An arginine on one of the target's helices stands out at this site: the starting antibody meets it with two acidic side chains, a tyrosine ring and a backbone hydrogen bond. The target is a putative restriction endonuclease domain-containing protein from Herpetosiphon, possibly just one domain of it, and the binder is an antibody Fv.

Target sequence: MPTQRLIDLEHFLQADFQHAELVQGVVQPVSPVQLQHSLIVTKLLVSLSLWNQTQTQPGLVGTELGFILGPNTLRAADVFFINSNQLGQQQSGDRYWQGAPSLAVEVISPNERAIDVEEKINDYLAANLQLMWIIYPRLGSVHQIEPTQPRRILGLNDCLEHARILPQFVVPIRELLS

Starting design: VH: QVQLQESGPGLVAPSQSLSITCTVSGFSLTSYEVNWVRQPPGKGLEWLGMINTNGITTYNSALKSRLSISKDNSKSQVFLKMNSLHTDDTARYYCARLTDIGFDYWGQGTTLTVSS VL: DIVLTQSPASLSASVGETVTITCRASGNIVNYLAWYQQKQGKSPQLLVYYASNLADGVPSRFSGSGSGTQYSLKINSLQPEDFGSYYCQHIYDELLTFGGGTKLEIK

In silico complex, binder last:
């Protein structure tokens, strides 16, 4: 029988687990990604980074940063954007970010279960995430998730965009997934 | 073009073992999971188990003591083995490709008859 | 294990009629529900995914709906090629169970 050990956030940070998340006290390893996943992350990261440089007050764009979403929960996002208005409150974070970003993006791998994806979404929403994109490369679709809004399902003929969180940012989904 | 094709022995005696091969083309077993489903004559679909892209298997709880699924990525083949066959195992056996939406491609199925 | 209860088990209808098939899950499956059509002697084919999205090439007279534990497949204006068996399936967790099926017969 597999044994699940519960650890708190402080222990997780001290142990310096590599390529892992903490999900309600349980350490969950993260497998290496496949080529398509890596290419999609790269394309989106480049597009967001270039867009961010055009903003009057640029925020932070990156990949694989850990976010502390609850007392014993740390999740990594494939791509993230942190708005400049969040920067002044966290200057001692030389490891992980406290709270949710403005945008979190997940690119779904073949072995991920729907129940695990939904749990991750709920963890981000409980930490007041404002925008999340769940990219399903094999479907050719993206689920757009916002608080208090019905989930939107975007297809290959749609674009990734959000006027309030990402003003003037536009990426055609077909090009992103190609 | 995505295709899956099952091949098996057709007729097997009770208490013996079954081996069915699913040969796939048009996709890689490192990118998509393959599942096994059976359908007894005149009855509904019963999920048997799966093997994911990393080779990890999950089985129908009622049958797991008798089932084994494996694959050979380089040959594009997935294998279903079932031990201790019973006449109730008579069915059409399918392999199907799992995606984020469900089983989007199915083989034509191969019929197994378990009879003495 | 999540159990899918599909009803009715069989249904007779005439060409041009509208029919509805229901699928009830024993737990919340968060719209991770698919519908399949199986014609006599053929392999199943995907009709609907994520509860309400039509698979490629599926006529618009088919529609899926529902959420949580209650889901439906509706077929408007039945055509001769729509007769056969229909199955719901969830892909929410590791055990990908099917509903018991609905046989749709011509009246």
């Amino acid at each position: 029988m597999p044994t699940q050990r519960l650890i708190d956030l402080e222990h997780f940070l001290q142990a310096d687990f590599q390529h892992a998340e903490l999900v309600q006290g349980v350490v969950q390893p993260v497998s290496p990604v496949q080529l398509q996943h890596s290419l999609i992350v790269t394309k989106l990261l480049v597009s967001l980074s270039l867009w961010n440089q055009t903003q009057t007050q640029p925020g932070l764009v990156g990949t694989e940063l850990g976010f502390i979403l609850g007392p014993n929960t740390l999740r990594a996002a494939d791509v993230f954007f942190i708005n400049s208005n969040q920067l002044g409150q966290q200057q001692s974070g030389d490891r992980y970010w406290q709270g949710a970003p403005s945008l979190a993006v997940e690119v779904i791998s073949p072995n991920e279960r729907a129940i695990d994806v939904e749990e991750k979404i709920n963890d981000y929403l409980a930490a007041n995430l404002q925008l999340m994109w769940i990219i399903y490369p094999r479907l050719g679709s993206v689920h757009q998730i916002e608080p208090t809004q019905p989930r939107r399902i975007l297809g290959l003929n749609d674009c990734l965009e959000h006027a309030r969180i990402l003003p003037q940012f536009v990426v055609p989904i077909r090009e992103l997934l190609s | 073009q995505v295709q899956l094709q099952e091949s098996g022995p057709g007729l097997v005696a009770p208490s013996q073992s079954l081996s069915i091969t699913c040969t796939v083309s048009g996709f890689s077993l490192t990118s998509y999971e393959v599942n096994w489903v059976r359908q007894p004559p005149g009855k509904g679909l019963e999920w048997l188990g799966m093997i994911n892209t990393n080779g990890i298997t999950t089985y129908n709880s009622a049958l797991k003591s008798r089932l084994s699924i494996s694959k050979d990525n380089s040959k594009s083949q997935v294998f279903l083995k079932m031990n201790s066959l019973h006449t109730d195992d008579t069915a059409r056996y399918y392999c199907a490709r799992l995606t984020d939406i469900g089983f989007d491609y199915w083989g034509q199925g191969t019929t197994l008859t378990v009879s003495s | 294990d999540i159990v899918l209860t599909q009803s009715p088990a069989s249904l007779s209808a005439s060409v041009g009629e509208t029919v509805t098939i229901t699928c009830r899950a024993s737990g919340n499956i968060v719209n991770y529900l698919a519908w399949y059509q199986q014609k006599q002697g053929k392999s199943p084919q995907l009709l609907v995914y994520y509860a309400s999205n039509l698979a490629d090439g599926v006529p618009s007279r088919f529609s899926g709906s529902g959420s949580g534990t209650q889901y439906s497949l509706k077929i408007n204006s039945l055509q001769p090629e729509d007769f056969g068996s229909y199955y719901c399936q969830h892909i929410y967790d590791e055990l990908l169970t099917f509903g018991g099926g609905t046989k749709l017969e011509i009246k």

Every structure here is computed, and every statement about binding rests on a prediction of the interface, not a measurement. Heavy- and light-chain residues carry the prefixes H: and L:, while target residues have none. Numbering is sequential along each chain. Each variant is built on and compared with the template, the best design so far.

## Variant 1: acidic side chains

Q: What does H:N54D + H:D100E, in CDR-H2 and CDR-H3, do to the starting design?

A: Predicted affinity is higher, and this variant becomes the template. H:N54 only grazes N111, whereas the aspartate hydrogen-bonds to it. The longer H:E100 keeps the salt bridge to R138 and the packing against Y136 and L139, while H:E33 gains a salt bridge to R113. The new polar contacts plausibly help, but neither mutation can be credited alone.

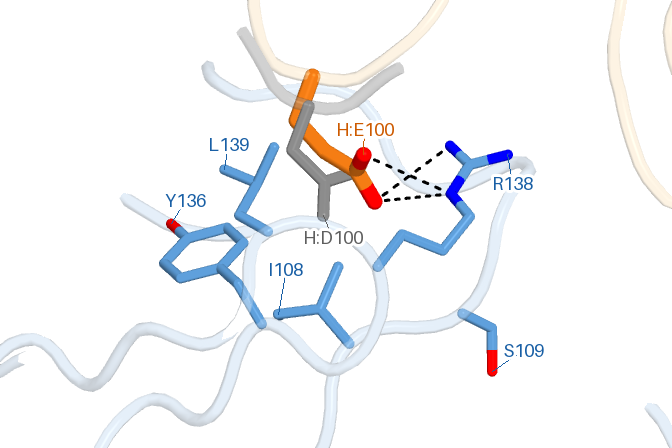
H:D100E is shown with the old side chain gray, the new one orange, and target residues including Y136, R138 and L139 blue. Only one of the repeated predictions is pictured each time, with dashes for its possible hydrogen bonds; the text goes by what most predictions agree on, which may be fewer bonds.

## Variant 2: a hydroxyl in CDR-L3

Q: Does removing a hydroxyl with L:Y92F matter?

A: Predicted affinity is about the same, so the template stays. Both rings lie against A114, I115 and E118. The backbone hydrogen bond to I115 persists, although the one to A114 drops out. The hydroxyl appears dispensable.

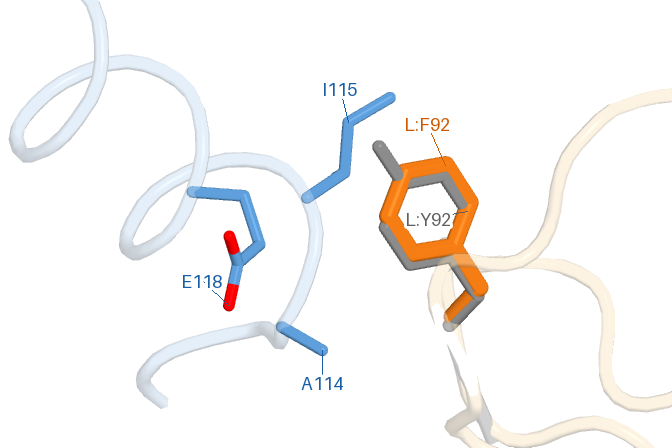
L:Y92F is shown beside A114, I115 and E118.

## Variant 3: shorter side chains

Q: What follows from H:S31G + L:E94D, in CDR-H1 and CDR-L3?

A: The variant is expected to bind about as well as the template and is not kept. H:S31 bonds to R138 through its backbone, which glycine can also do. L:D94 turns a glancing contact with R113 into packing and a salt bridge, yet the pair brings no evident net benefit.

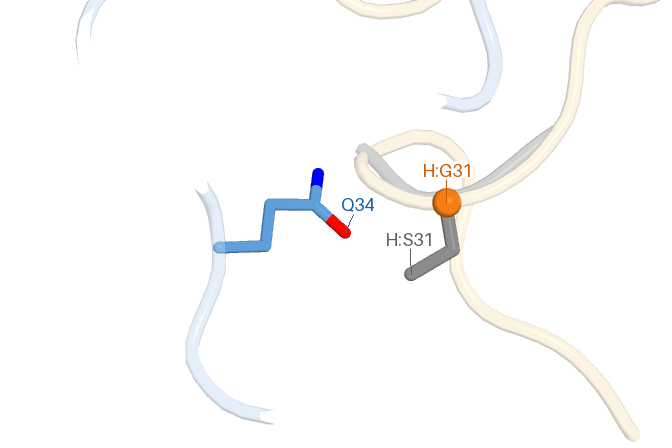
H:S31G is shown with Q34.

## Variant 4: two phenylalanines

Q: How does L:Y32F + L:Y92F, in CDR-L1 and CDR-L3, fare?

A: The predicted stability of the complex hardly changes, and the template stands. L:F32 cannot make the tyrosine's hydrogen bond to E118 and, in a shifted pose, rests against A114, Y136 and H143. L:F92 keeps the backbone bond to I115. CDR-H1 loses contacts with Q34 and R138, but H:S31 finds N111 and H:E100 adds packing against P110 and R138, which may compensate.

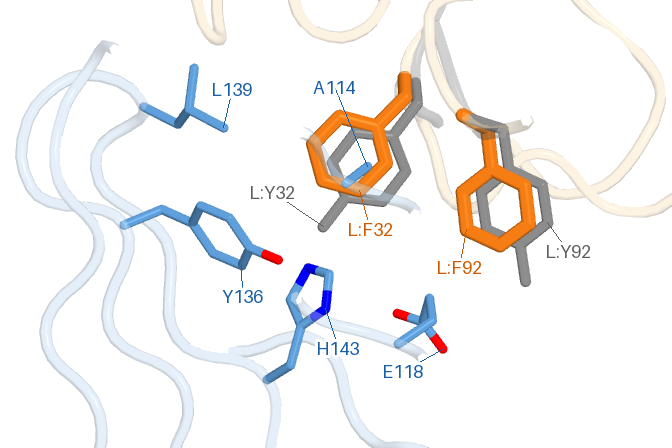
L:Y32F + L:Y92F is shown near A114, E118, Y136 and H143, with the old binder laid onto the new pose.

## Variant 5: along CDR-H3

Q: What is the effect of H:L98S + H:I101L?

A: Predicted affinity stays level, and neither mutation is carried forward. H:L98 has no consistent target contact, and serine merely brushes R138. Leucine covers L139 much as H:I101 does, a like-for-like hydrophobic swap. Elsewhere, gains such as H:T99 against L139 accompany losses such as the salt bridge from H:E33 to R113.

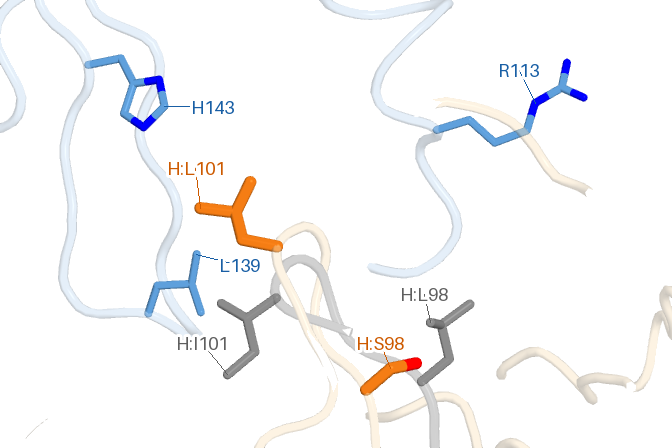
H:L98S + H:I101L is shown with R113, L139 and H143.

## Variant 6: an amide and a leucine

Q: What happens with H:E33N + L:Y92L, in CDR-H1 and CDR-L3?

A: The pair is predicted to destabilize the complex and is dropped. Neutral H:N33 gives up the salt bridge to R113 and only skims P110 and N111. L:L92 keeps the backbone bonds and packing at A114 and I115 but no longer lies against E118, and L:D93 loses its packing on I115. The missing charge is a likely cause, though the missing ring may contribute.

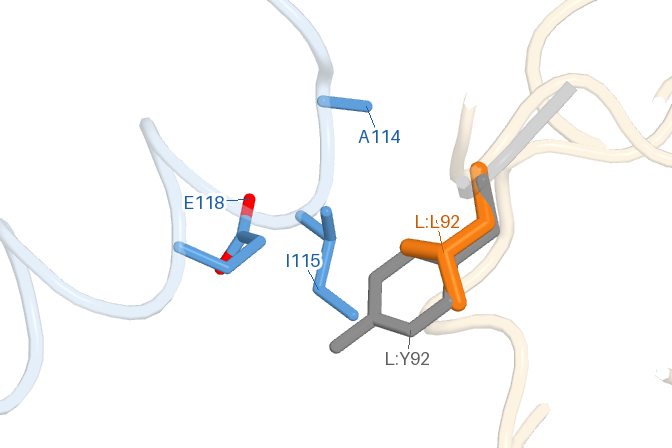
L:Y92L is shown next to A114, I115 and E118.

## Variant 7: phenylalanine in each chain

Q: How does the complex respond to H:N52F + L:Y32F, in CDR-H2 and CDR-L1?

A: This is expected to be a much weaker binder, so the template remains. H:N52 sits against N111, whereas the bulky phenylalanine meets R113. L:F32 leaves A114 and E118 for Y136 and H143, the pose shifts, and CDR-H1 loses contacts with Q34 and R138. Because L:Y32F is tolerated in variant 4, suspicion falls on H:N52F, though it is not tested alone.

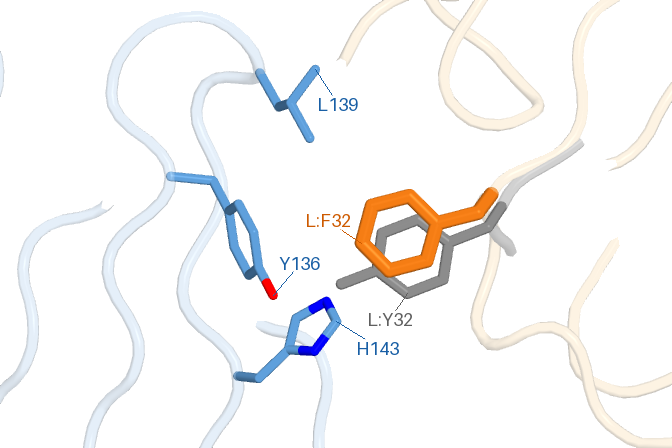
L:Y32F is shown with Y136, L139 and H143, with the old binder laid onto the new pose.

## Variant 8: arginine in CDR-L1

Q: What does a positive charge, introduced by L:Y32R, do?

A: Predicted affinity is far lower, and the mutation is discarded. The tyrosine packs against A114 and E118 and hydrogen-bonds to the latter. Arginine might seem a natural partner for that glutamate, but the variant cannot be placed reliably on the target, so its contacts are unknown. Perhaps a flexible, charged chain cannot replace a flat ring here.

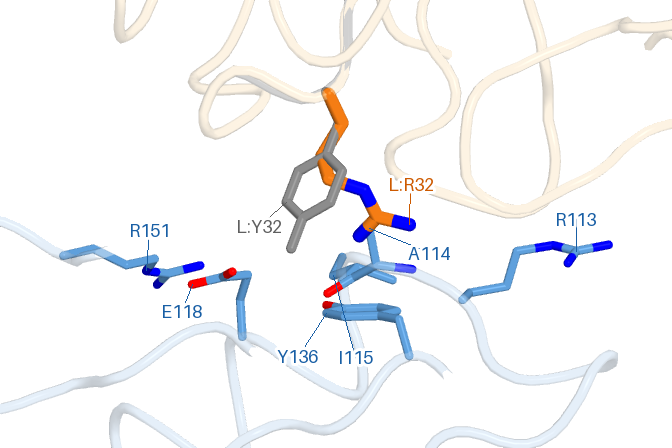
L:Y32R is laid onto the earlier design's pose, near R113, A114, E118, Y136 and R151.

## Variant 9: position 32 in both chains

Q: What comes of H:Y32D + L:Y32A?

A: These mutations are predicted to destabilize the complex greatly, leaving the template in place. H:D32 replaces ring packing on R138 with a salt bridge, but H:E100 loses its own bridge to that arginine. Small L:A32 loses E118 and scarcely reaches A114, and H:T53 loses its backbone bond to N111. Either mutation could be responsible, though the result fits a need for a ring at L:32.

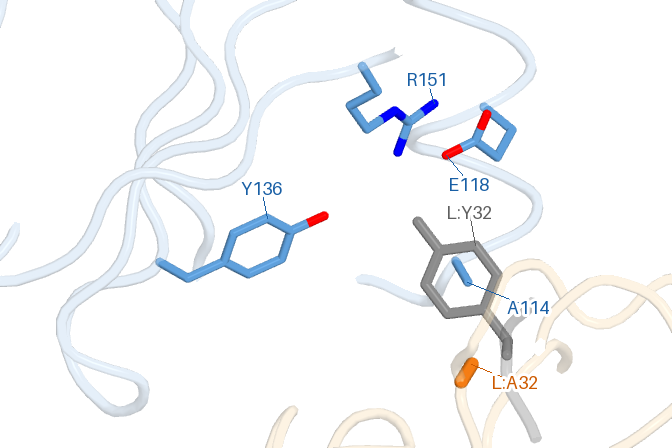
L:Y32A is shown with A114, E118, Y136 and R151.

## Variant 10: a ring in CDR-H2

Q: How does H:D54F compare with the template?

A: A far weaker binder is expected, and the aspartate stays. Phenylalanine cannot hydrogen-bond to N111 and settles against P29 instead. CDR-H1 loses contacts with Q34 and R138, while H:R97 comes close to R138, a pairing of like charges. A small polar residue seems better suited to this spot.

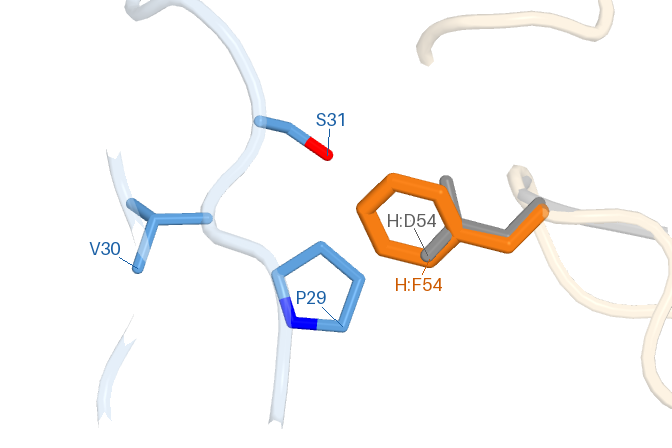
H:D54F is shown near target residues P29, V30 and S31, with the old binder laid onto the new pose.

## Variant 11: threonine to isoleucine

Q: What does H:T99I, in CDR-H3, change?

A: It is predicted to stabilize the complex and joins the template. Threonine makes only slight contact with R138, whereas isoleucine packs against both R138 and L139. The larger, nonpolar side chain probably suits the leucine and the hydrocarbon stretch of the arginine. Here the credit belongs to a single mutation.

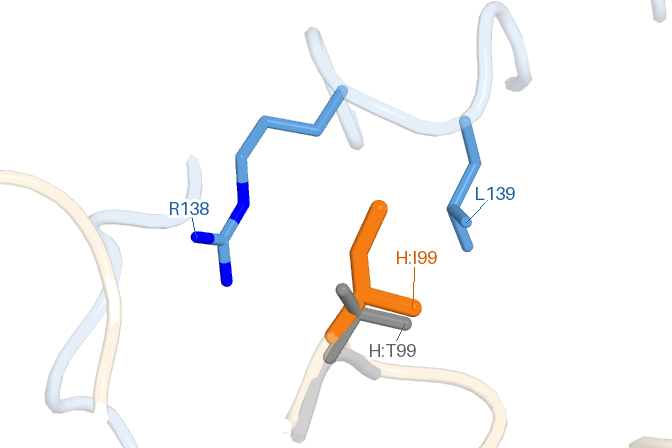
H:T99I is shown beside R138 and L139.

## Variant 12: a hydroxyl and a methyl

Q: What results from H:Y32F + L:I91V, in CDR-H1 and CDR-L3?

A: Predicted affinity is essentially unchanged, and the template is retained. Phenylalanine lies against R138 as H:Y32 does, suggesting that this contact needs no hydroxyl. Isoleucine and valine at L:91 both just graze A114. H:E100 trades packing on L139 for packing on R138.

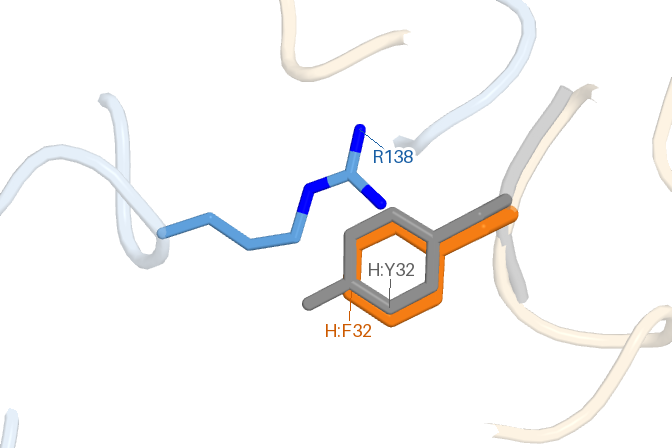
H:Y32F is shown with R138.

## Variant 13: glutamate and glycine

Q: Where does H:M50E + H:I101G, in CDR-H2 and CDR-H3, lead?

A: The variant is expected to be a stronger binder and becomes the template. H:M50 has no lasting target contact, but glutamate forms a salt bridge with R113. H:E33 now bridges to R138, packs against P110 and hydrogen-bonds to the N111 backbone. Glycine gives up most of the contact between H:I101 and L139. The added charge pairing plausibly outweighs that loss, although glycine's flexibility could also help.

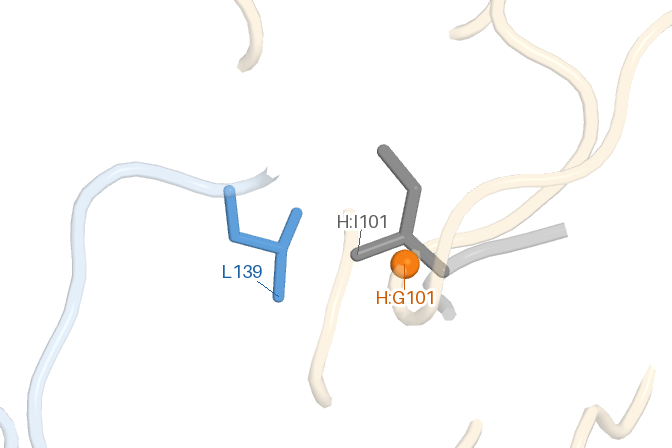
H:I101G is shown beside L139.

## Variant 14: charges in CDR-L3

Q: What is the effect of L:I91R + L:E94Q?

A: Predicted affinity is lower, so neither mutation is kept. L:R91 only brushes E112 and A114, little more than isoleucine does, while L:Q94 packs against R113, which glutamate hardly reaches. L:Y92 gains packing on E118, and L:Y32 loses a hydrogen bond to Y136. These contacts do not clearly explain the result, though a more positive loop near R113 may be unfavorable.

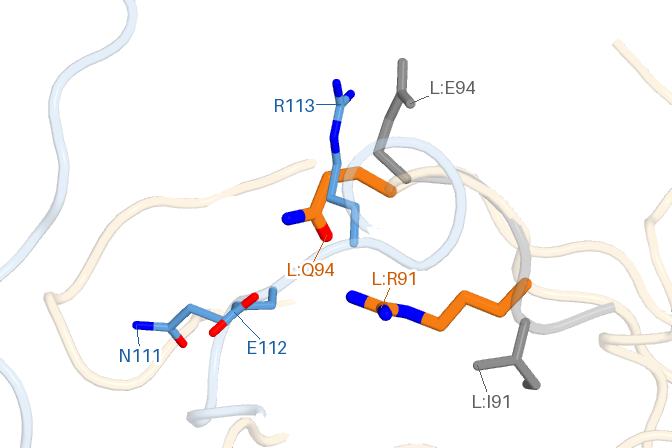
L:I91R + L:E94Q is shown with N111, E112 and R113.

## What the target favors

The best design is variant 13, carrying H:M50E + H:N54D + H:T99I + H:D100E + H:I101G. Its predicted affinity is far higher than the starting design's, and its interface is modelled with confidence.

Final design: VH: QVQLQESGPGLVAPSQSLSITCTVSGFSLTSYEVNWVRQPPGKGLEWLGEINTDGITTYNSALKSRLSISKDNSKSQVFLKMNSLHTDDTARYYCARLIEGGFDYWGQGTTLTVSS VL: DIVLTQSPASLSASVGETVTITCRASGNIVNYLAWYQQKQGKSPQLLVYYASNLADGVPSRFSGSGSGTQYSLKINSLQPEDFGSYYCQHIYDELLTFGGGTKLEIK

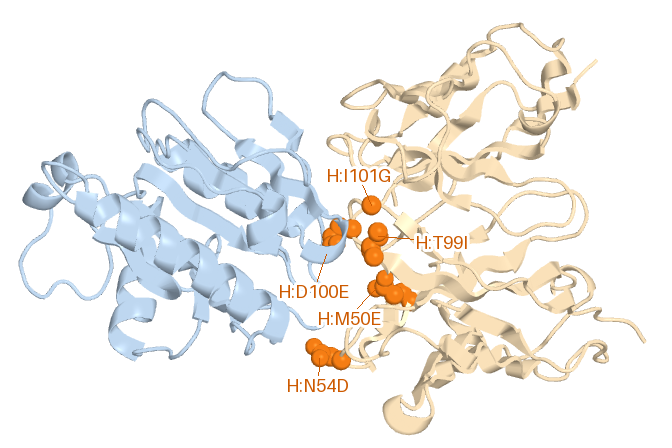
The whole final complex is shown with the target pale blue, the binder pale orange and the side chains that differ from the start as orange spheres.

The predictions favor acids facing the target's arginines: H:E33 and H:E100 at R138, and H:E50 at R113. Around N111 they favor compact polar residues, namely H:N52, H:T53 and H:D54. Isoleucine is preferred to threonine at H:99, although its packing on R138 and L139 is not among the final model's main contacts.

Aromatic rings supply much of the rest. H:Y32 lies on R138, L:Y32 on A114 and E118, and L:Y92 on A114 and I115, with a backbone bond to I115. Phenylalanine is tolerated at each in at least one variant. L:Y50, never varied, covers H143 and I153 and hydrogen-bonds to R151.

The predictions argue most directly against phenylalanine at H:54 and arginine at L:32. On the less certain evidence of paired mutations, they also discourage bulk at H:52, removing the acid at H:33, stripping rings from the interface, and making CDR-L3 more positive.